Biochemist: The target is a DUF4911 domain-containing protein from Spirochaetales, possibly just one domain of it. The binder is an antibody Fv.

Target: METYSLRTLNGTNDFITLLRETDEGFVIRIVRDKDGYNEIINEFMSKELFETCVRTGYLTKVEAKPLVATA

Starting design: VH: QVQLLESGGKLVKPGGSLRLSCAASGFTFSKYEMIWIRQAPGKGLEWISYITGRRGKTIYADSLMGRFTISRDNAKNSLYLQMNSLRTEDTAVYYCARESPGYDDYGQLALTIDHWGQGTLVTVSS VL: DIVMTQSPLSLPVTPGEPASISCRSSQSLFDDDGNAFVEWYLQKPGQSPQLLIYLISKRASGVPDRFSGSGSGTDFTLKISRVEAEDAGVYYCMQSEEFPYTFGGGTKVEIK

Predicted starting complex, target first:
């Protein structure tokens, strides 16, 4: 699954994870930082909107790798 | 009224091939992702494959990749599963299923397998 | 692949009594908020499976309120507050968070 960071005006980071691609675009999971907790939303995002947001830098891919346990 | 009807299940010998069909009615077939799921006699459910509506993108269970091919014909409202190089462990009831979007009371999106056909039995035996 | 492990395998229940079925995933399906794609299906004897619960805890249309789901992370539970005769069958949990979709091994609920 791919995760993207979303630019915010208040210096917090929101994240969008692409769960799967459908004909409608992507099923996404949005994690928004809300004053002491996360708001989580599952939604559709059109492919056109997603591509535009990546092209303009509004969404930036985050390379998330599994943590490797260290002894 | 949503209906899914599988057909084509029969006795085949190991190494043989078989094509299953699923006739869909009561909904706009091309708008829905479709799934094959199987159940060996007396055993649990196993997801096999998935195909998107119009673009026809496919995903397969790893253990079955290369032997089975999912396809659809949206003009005929039909879903297919081509099974090649059949083995005795492929003996199962095969279900055609529809994946549908739904929303909870708070507007959260879910994709669920909301309709299943009655199944068609494939028996692989010498 | 995410392995879904159900317990118990068989659950004999007296009508009117509660039942509880456990499902554990081999990895955390989601963080703290419980919005993971976890479903429960019932396969009554001689029938195809039918959807009971989606998004961990939401009842599908037409499902009686005696069915409830809960859980987060790796631990998910289906409860039936008062079992009725028509509840007999095999219950499966499933994750559809990522491909391949995977089912639990099933829990056979029998009415005594």
């Amino acid at each position: 699954m791919e995760t993207y960071s979303l630019r915010t005006l208040n210096g917090t980071n929101d994240f969008i994870t692409l769960l799967r691609e459908t004909d409608e675009g992507f099923v996404i999971r949005i994690v928004r930082d809300k004053d002491g907790y996360n708001e989580i939303i599952n939604e559709f995002m059109s492919k056109e909107l997603f591509e535009t947001c990546v092209r303009t830098g509004y969404l930036t891919k985050v390379e998330a790798k599994p943590l490797v346990a260290t002894a | 009224q949503v209906q899914l009807l599988e057909s084509g299940g029969k006795l085949v010998k190991p190494g043989g091939s078989l094509r299953l069909s699923c006739a869909a009615s009561g909904f706009t077939f091309s708008k829905y992702e479709m799934i094959w799921i199987r159940q060996a006699p007396g055993k649990g459910l196993e997801w096999i494959s998935y195909i998107t509506g119009r673009r026809g993108k496919t995903i397969y269970a790893d253990s079955l990749m290369g032997r089975f091919t999912i396809s659809r014909d949206n003009a005929k409202n039909s879903l297919y599963l081509q099974m090649n190089s059949l083995r005795t462990e492929d003996t199962a009831v095969y279900y055609c299923a529809r994946e549908s979007p739904g929303y909870d009371d708070y507007g959260q999106l879910a994709l669920t397998i909301d309709h299943w056909g009655q199944g068609t039995l494939v028996t692989v035996s010498s | 692949d995410i392995v879904m492990t159900q317990s118990p395998l068989s659950l004999p229940v007296t009508p009117g009594e509660p039942a509880s079925i456990s499902c554990r995933s081999s990895q955390s399906l989601f963080d703290d908020d419980g919005n993971a794609f976890v479903e429960w299906y019932l396969q009554k004897p001689g029938q195809s499976p039918q959807l009971l619960i989606y998004l961990i805890s939401k009842r599908a249309s037409g499902v009686p309120d005696r069915f409830s789901g809960s859980g987060s992370g790796t631990d998910f539970t289906l409860k039936i507050s008062r079992v009725e005769a028509e509840d007999a069958g095999v219950y499966y949990c499933m994750q559809s968070e990522e491909f391949p979709y995977t089912f639990g091994g099933g829990t056979k609920v029998e009415i005594k």

Where is the site?

Structural biologist: Mostly on strands, at Leu19 to Thr22, Val27, Arg29 and Ile40 to Phe44, with Asp23 and Glu24 in a loop and Lys47 in a helix. All structures and effects on binding here are computed, not measured. HC and LC mark the binder's heavy and light chains, each numbered sequentially; unmarked residues are the target's. The parent is the best design so far.

Biochemist: HC Leu109 packs against Val27 and Asn42 to Phe44, LC Phe37 against Leu19, Val27 and Asn42, and the LC Ser96 backbone hydrogen-bonds to Arg20. Do HC p.Leu109Val, LC p.Phe37His and LC p.Ser96Leu weaken or strengthen predicted binding?

Structural biologist: They weaken it, and no reliable pose emerges. A shorter side chain and a more polar ring may cover the hydrophobic patch around Val27 poorly.

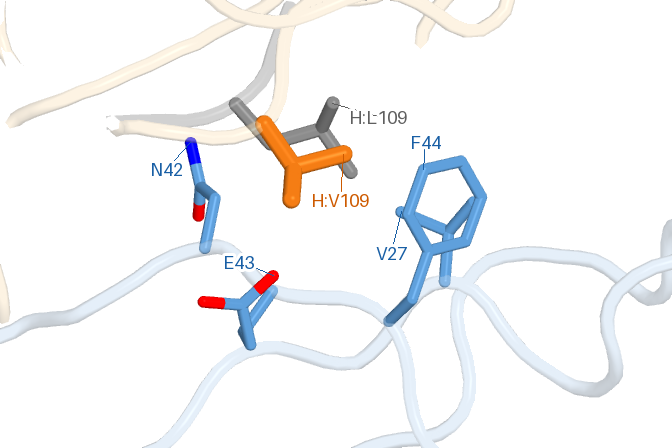
HC p.Leu109Val overlaid on the parent's pose near Val27 and Phe44, with old side chains gray, new ones orange and target residues blue. Here and below, any dashes link polar atoms that lie close in one sampled model; the discussion ignores those that don't recur across predictions.

Biochemist: HC Gly107 grazes Asn42, LC Phe30 rests on Arg29 and Ile40, and LC Phe37 covers Leu19 and Val27. What do HC p.Gly107Ile, LC p.Phe30Arg and LC p.Phe37Tyr do to predicted affinity?

Structural biologist: They lower it. The pose is uncertain, but an arginine facing Arg29 could trade packing for repulsion.

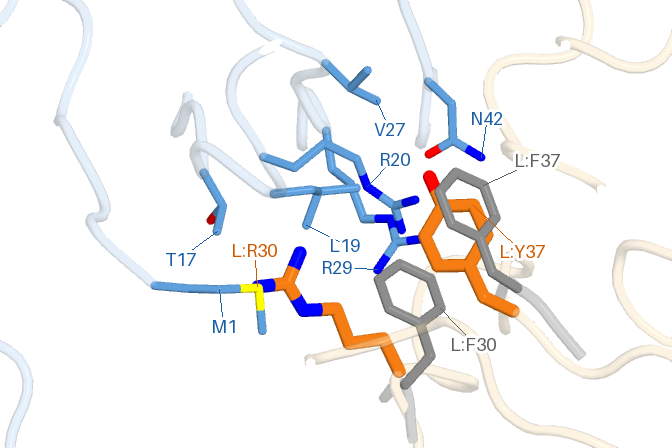
LC p.Phe37Tyr and p.Phe30Arg overlaid on the parent's pose near Leu19, Val27 and Arg29.

Biochemist: HC Arg55 pairs with Glu21 and contacts Asp23, but lies near Lys47. HC Pro101 touches Phe44, and HC Gln108 bonds to the Ile40 and Asn42 backbone. Do HC p.Arg55Glu, p.Pro101Arg and p.Gln108Asn compromise binding?

Structural biologist: No, they are a predicted improvement, and this mutant becomes the parent. HC Glu55 forms a salt bridge with Lys47, though it sits near acidic Asp23. HC Arg101 pairs with Glu24 and packs on Thr22. HC Asn108 keeps the Asn42 bond and touches Ile41, while HC Tyr103 gains a hydrogen bond to Glu43. Better charge matching plausibly contributes.

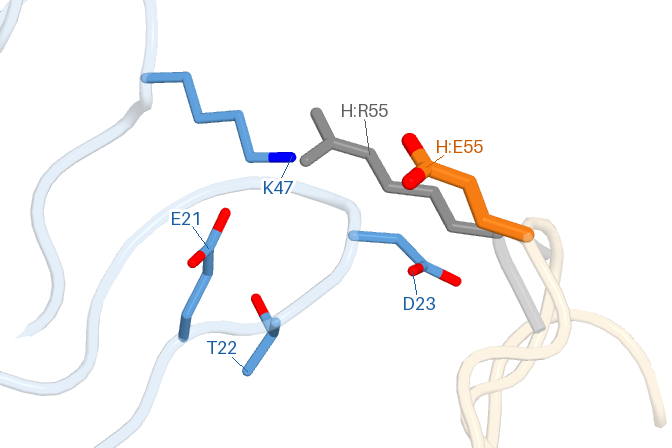
HC p.Arg55Glu beside Glu21, Asp23 and Lys47.

Biochemist: HC Arg54 contacts Asp23, HC Gly107 skims Ile41 and Asn42, and HC Leu109 reaches Val27. How does a mutant with HC p.Arg54Asn, p.Gly107Met and p.Leu109Ala fare?

Structural biologist: Worse, by prediction. Backbone hydrogen bonds survive, but HC Ala109 falls short of Val27, HC Asn54 stops packing on Asp23, and HC Met107 adds no real contact. Lost packing is a likely cost.

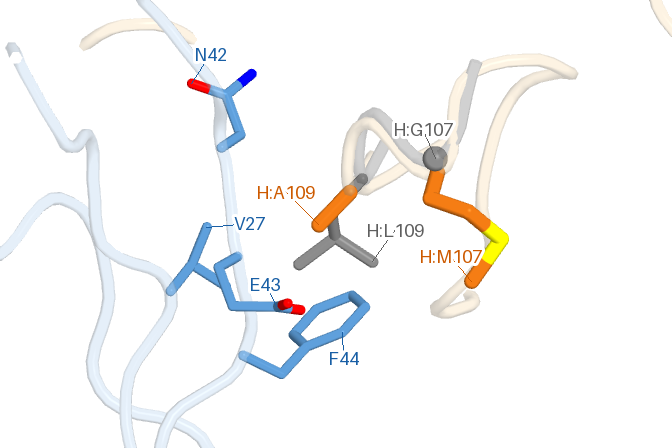
HC p.Leu109Ala and p.Gly107Met near Val27, Asn42 and Phe44.

Biochemist: HC Arg101 holds Thr22 and Glu24, HC Asn108 meets Ile41 and Asn42, and HC Leu109 spans Val27 to Phe44. Rate HC p.Arg101Tyr, p.Asn108Gln and p.Leu109Tyr: helpful, harmful or neutral?

Structural biologist: Harmful to predicted binding. HC Tyr109 keeps the leucine's packing partners, but HC Gln108 leaves Ile41 and HC Tyr101 only brushes Glu24. Those losses may matter, even though HC Arg54 takes over the Glu24 salt bridge.

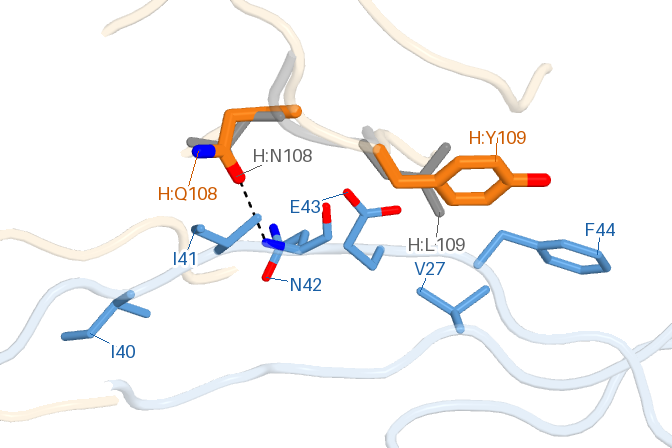
HC p.Leu109Tyr and p.Asn108Gln near Val27 and Ile40 to Phe44.

Biochemist: HC Tyr50 grazes Arg20, LC Ala36 grazes Arg29, and LC Tyr101 both packs on and hydrogen-bonds to Arg20. Is binding weaker or stronger with HC p.Tyr50Asp, LC p.Ala36Met and LC p.Tyr101His?

Structural biologist: Much weaker in the prediction, with no dependable pose. Histidine may be too short to reproduce tyrosine's hold on Arg20.

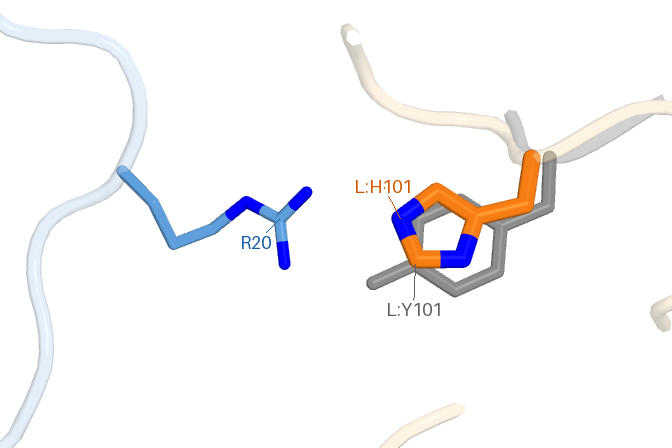
LC p.Tyr101His overlaid on the parent's pose beside Arg20.

Biochemist: LC Asp33 has no steady contact, LC Leu55 brushes Asn42, and LC Tyr101 holds Arg20. What happens to affinity with LC p.Asp33Asn, p.Leu55Arg and p.Tyr101Glu?

Structural biologist: Predicted affinity falls sharply, and the placement is unresolved. Glutamate could in principle pair with Arg20, but charge may be no substitute for a ring lying against it.

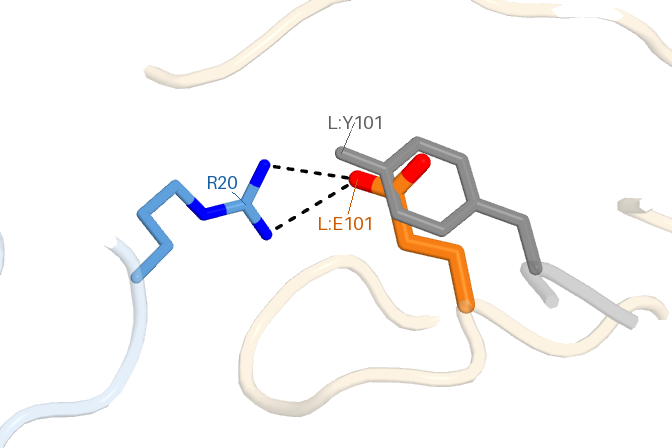
LC p.Tyr101Glu beside Arg20.

Biochemist: LC Leu29 makes no lasting contact. LC Asn35 bonds to Arg29 and Asn42 through its backbone, and bonds to and packs on Ile40. Do LC p.Leu29Met and p.Asn35Gly, with p.Tyr101Arg at the Arg20 contact, compromise binding?

Structural biologist: Yes, severely, the model predicts, and it finds no convincing pose. Putting arginine against Arg20 is my suspect, though the swaps aren't separated.

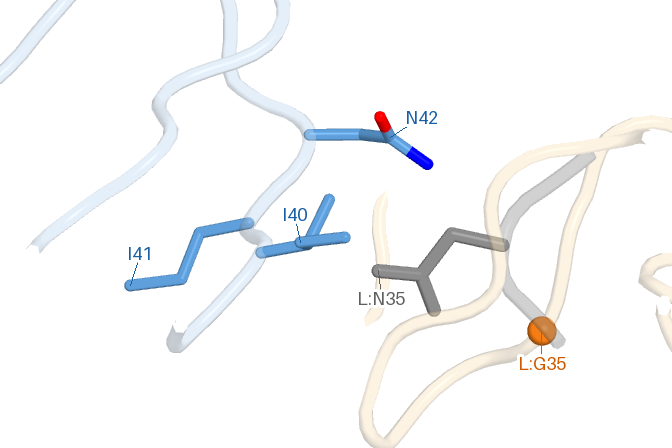
LC p.Asn35Gly beside Ile40, Ile41 and Asn42.

Biochemist: HC Glu33 sits near like-charged Glu24, HC Leu111 packs on Val27, and LC Leu29 has no steady partner. How do HC p.Glu33His, HC p.Leu111Lys and LC p.Leu29Ala fare?

Structural biologist: Far worse computationally, without a settled pose. A lysine beside hydrophobic Val27 and near Arg20 could outweigh any relief of acid repulsion.

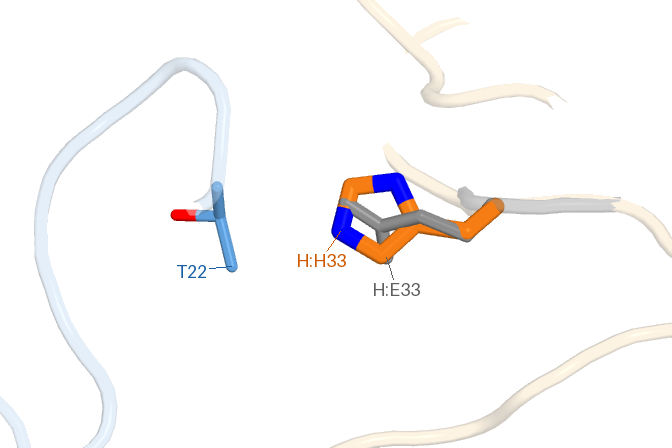
HC p.Glu33His overlaid on the parent's pose near Thr22.

Biochemist: HC Thr52 and the HC Gly53 backbone hydrogen-bond to Asp23, while HC Leu111 touches Val27. Do HC p.Thr52Tyr, p.Gly53Asn and p.Leu111Trp help or hurt?

Structural biologist: They hurt predicted binding badly, despite new contacts. HC Tyr52 bonds to the Glu21 backbone and packs on Thr22 and Asp23, HC Asn53 bonds to Glu24, and HC Trp111 adds Arg20. However, both positions lose their Asp23 hydrogen bonds, and LC Phe37 loses Val27. The added bulk may disturb a close fit.

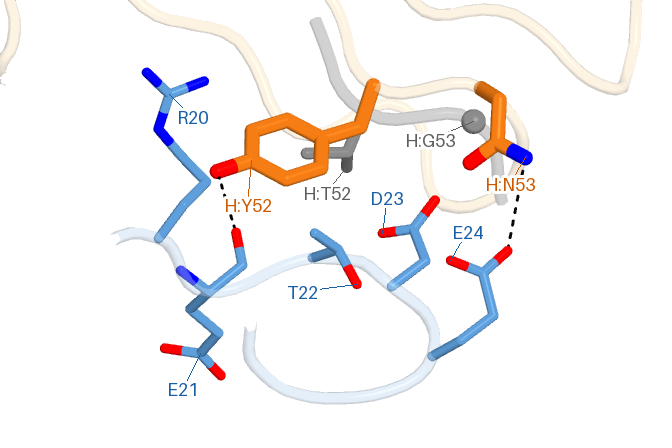
HC p.Thr52Tyr and p.Gly53Asn along Arg20 to Glu24.

Biochemist: HC Arg54 contacts Asp23, HC Tyr103 bonds to Glu43, and LC Phe30 lies on Arg29 and Ile40. Do HC p.Arg54Lys, HC p.Tyr103Val and LC p.Phe30Leu weaken or strengthen binding?

Structural biologist: They greatly weaken modelled binding, leaving no trustworthy pose. Valine cannot supply the hydroxyl for Glu43, and leucine lacks a flat face for Arg29; either might contribute.

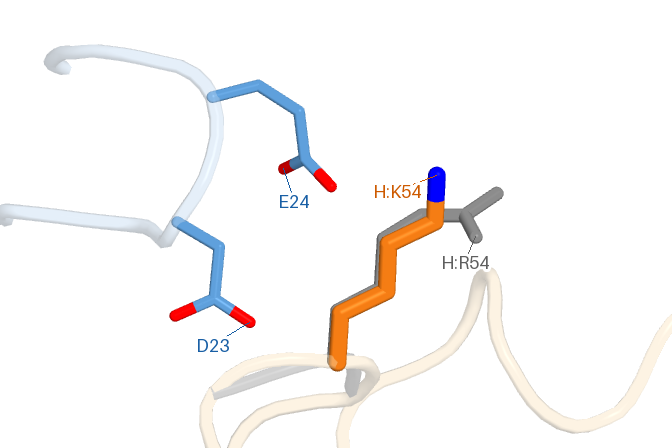
HC p.Arg54Lys overlaid on the parent's pose near Asp23 and Glu24.

Biochemist: Take those Glu43 and Arg29 contacts again, plus the Arg20 one. What do HC p.Tyr103Phe, LC p.Phe30Val and LC p.Tyr101Trp do to affinity?

Structural biologist: They lower it steeply in the prediction, and the pose is indeterminate. Both tyrosine positions stay aromatic but lose their hydroxyls, so rings alone may not suffice. Shrinking LC Phe30 could also be responsible.

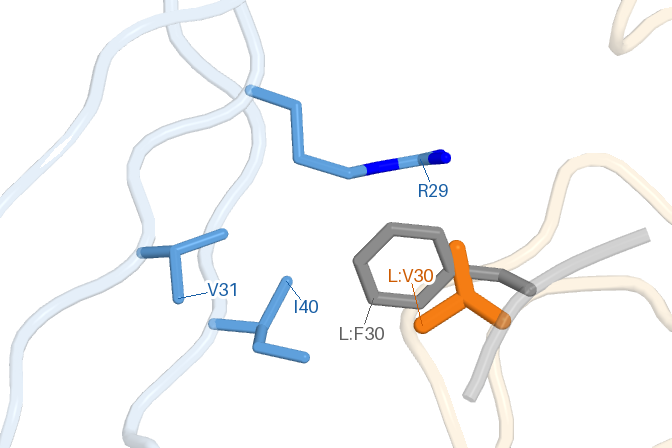
LC p.Phe30Val near Arg29, Val31 and Ile40.

Biochemist: LC Ala36 skims Arg29, LC Phe37 packs on Leu19, Val27 and Asn42, and LC Phe99 lies against Arg20. Do LC p.Ala36Val, p.Phe37Trp and p.Phe99Asp compromise binding?

Structural biologist: Yes, heavily, as computed, with no credible pose. Tryptophan may crowd the Leu19 patch, and aspartate removes a ring from Arg20.

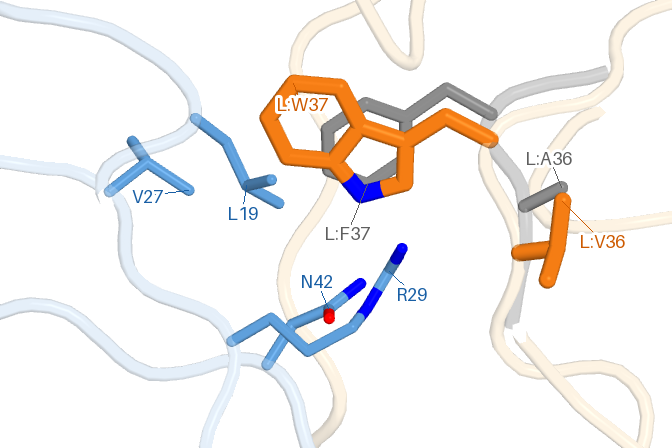
LC p.Phe37Trp and p.Ala36Val near Leu19, Val27, Arg29 and Asn42.

Biochemist: HC Glu55 contacts Asp23 and pairs with Lys47, HC Arg101 pairs with Glu24, and HC Gly107 grazes Ile41 and Asn42. How do HC p.Glu55Thr, p.Arg101Gly and p.Gly107Leu compare with the parent?

Structural biologist: They are predicted to fare far worse. No firm pose is available, but removing the charges behind both salt bridges is a plausible cause.

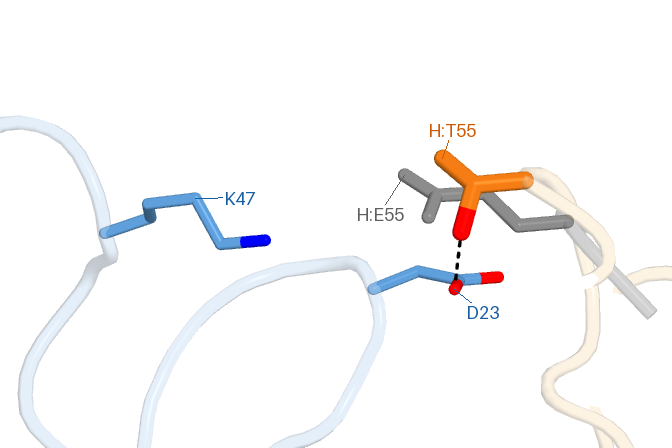
HC p.Glu55Thr near Asp23 and Lys47.

Biochemist: HC Leu109 packs on Val27 and Asn42 to Phe44, LC Ile56 has no stable contact, and the LC Ser96 backbone bonds to Arg20. Your rating for HC p.Leu109Tyr, LC p.Ile56Val and LC p.Ser96Gly?

Structural biologist: They help predicted binding, giving a new parent. HC Tyr109 keeps the packing, LC Gly96 keeps the Arg20 bond, and LC Val56 stays clear. HC Tyr103 gains a bond to the Phe44 backbone, while HC 108 and 109 lose theirs to Asn42. The contacts don't clearly explain the gain. Since HC Tyr109 also appears in a losing mutant, its companions seem to matter.

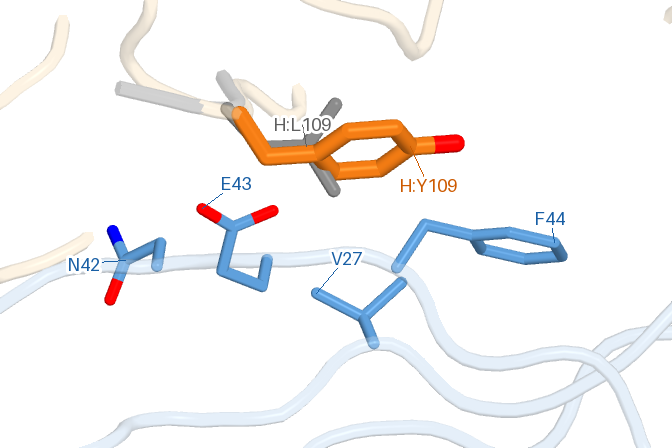
HC p.Leu109Tyr against Val27 and Asn42 to Phe44.

Biochemist: HC Glu55 now contacts just Asp23, HC Arg101 holds Thr22 and Glu24, and HC Tyr103 bonds to Glu43 and Phe44. Is binding weaker or stronger with HC p.Glu55Ser, p.Arg101Glu and p.Tyr103Val?

Structural biologist: Far weaker, the model says. HC Ser55 adds a hydrogen bond to Asp23, but HC Glu101 and HC Val103 have no steady contact. An acid probably suits Glu24 poorly, and valine cannot replace tyrosine's hydrogen bonds.

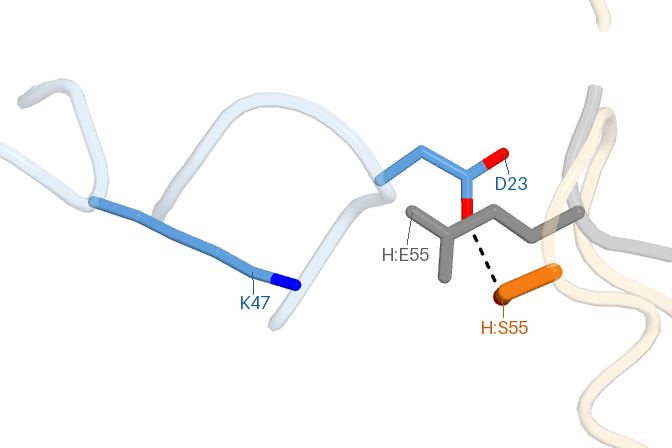
HC p.Glu55Ser near Asp23 and Lys47.

Biochemist: HC Ala110 and LC Gly34 lack steady contacts, while LC Asn35 bonds to Arg29, Asn42 and Ile40. What do HC p.Ala110Tyr, LC p.Gly34Ser and LC p.Asn35Gly do to affinity?

Structural biologist: They raise predicted affinity, and all three carry forward. HC Tyr110 and LC Ser34 make no steady contact either. LC Gly35 gives up Ile40 but keeps the backbone bonds to Arg29 and Asn42. Elsewhere, HC Asn108 engages Asn42 and HC Leu111 packs on Arg20, though HC Tyr103 loses Phe44. The benefit may be indirect, through loop shape. The earlier loss with LC Gly35 may therefore reflect its accompanying swaps.

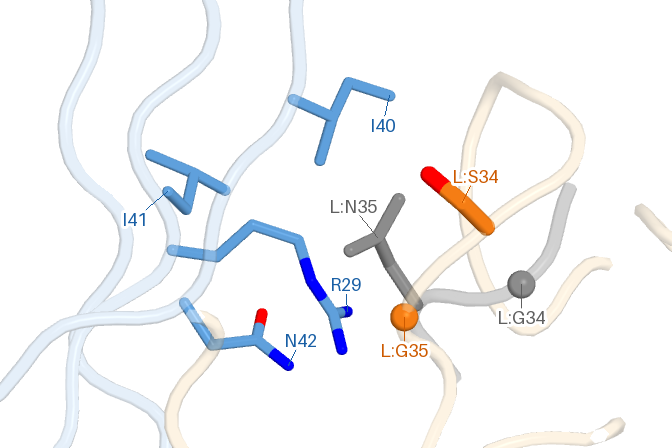
LC p.Asn35Gly and p.Gly34Ser near Arg29 and Ile40 to Asn42.

Biochemist: HC Glu99 forms a salt bridge with Arg20, the LC Gly35 backbone bonds to Arg29 and Asn42, and LC Leu55 grazes Asn42. Do HC p.Glu99Met, LC p.Gly35Leu and LC p.Leu55Ile compromise binding?

Structural biologist: Yes, greatly, by prediction. LC Leu35 adds packing on Ile40, and LC Ile55 still only grazes Asn42. But HC Met99 loses Arg20, and HC Asn108 and HC Tyr109 each lose a hydrogen bond to Asn42. The missing salt bridge likely contributes.

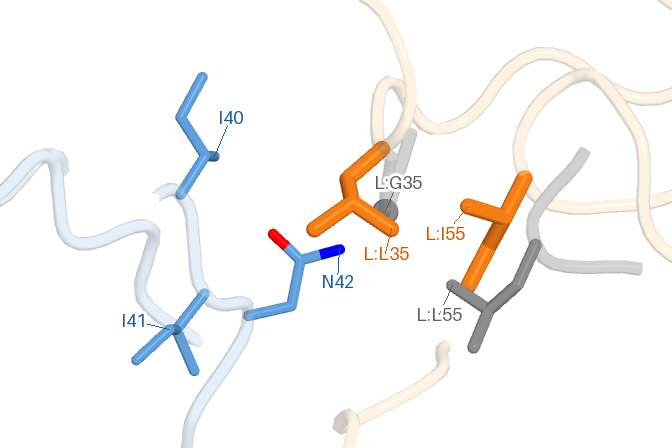
LC p.Gly35Leu and p.Leu55Ile near Ile40, Ile41 and Asn42.

Biochemist: Which design is best overall?

Structural biologist: The parent carrying HC p.Arg55Glu, p.Pro101Arg, p.Gln108Asn, p.Leu109Tyr and p.Ala110Tyr, with LC p.Gly34Ser, p.Asn35Gly, p.Ile56Val and p.Ser96Gly. Its predicted binding is far better than the starting design's, with moderate confidence in the interface.

Final design: VH: QVQLLESGGKLVKPGGSLRLSCAASGFTFSKYEMIWIRQAPGKGLEWISYITGREGKTIYADSLMGRFTISRDNAKNSLYLQMNSLRTEDTAVYYCARESRGYDDYGNYYLTIDHWGQGTLVTVSS VL: DIVMTQSPLSLPVTPGEPASISCRSSQSLFDDDSGAFVEWYLQKPGQSPQLLIYLVSKRASGVPDRFSGSGSGTDFTLKISRVEAEDAGVYYCMQGEEFPYTFGGGTKVEIK

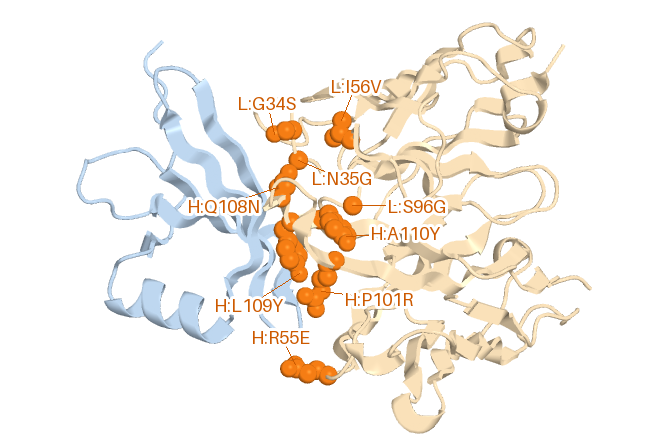
The whole final complex, target pale blue and binder pale orange, with side chains that differ from the start as orange spheres.

Biochemist: So what does this target want from a binder?

Structural biologist: The swaps come in groups, so each preference is an inference. At Arg20, the predictions favor an acid, HC Glu99, together with the rings of LC Phe99 and LC Tyr101. At Arg29, they favor LC Phe30 for packing and LC Glu97 for charge. The acidic stretch from Glu21 to Glu24 suits positive HC Lys57 and HC Arg101, with small HC Thr52 and HC Gly53 hydrogen-bonding to Asp23.

The Leu19, Val27 and Phe44 surface suits LC Phe37 and a substantial side chain, leucine or tyrosine, at HC 109. Asn42 takes hydrogen bonds from HC Asn108 and the backbones of HC 109 and LC 35, while Glu43 suits the hydroxyl of HC Tyr103.

The predictions disfavor placing positive charge against the target's arginines, removing the salt bridges to Arg20 or Glu24, stripping those tyrosine hydroxyls, shrinking HC 109, and adding bulk at HC 52, 53 or 107.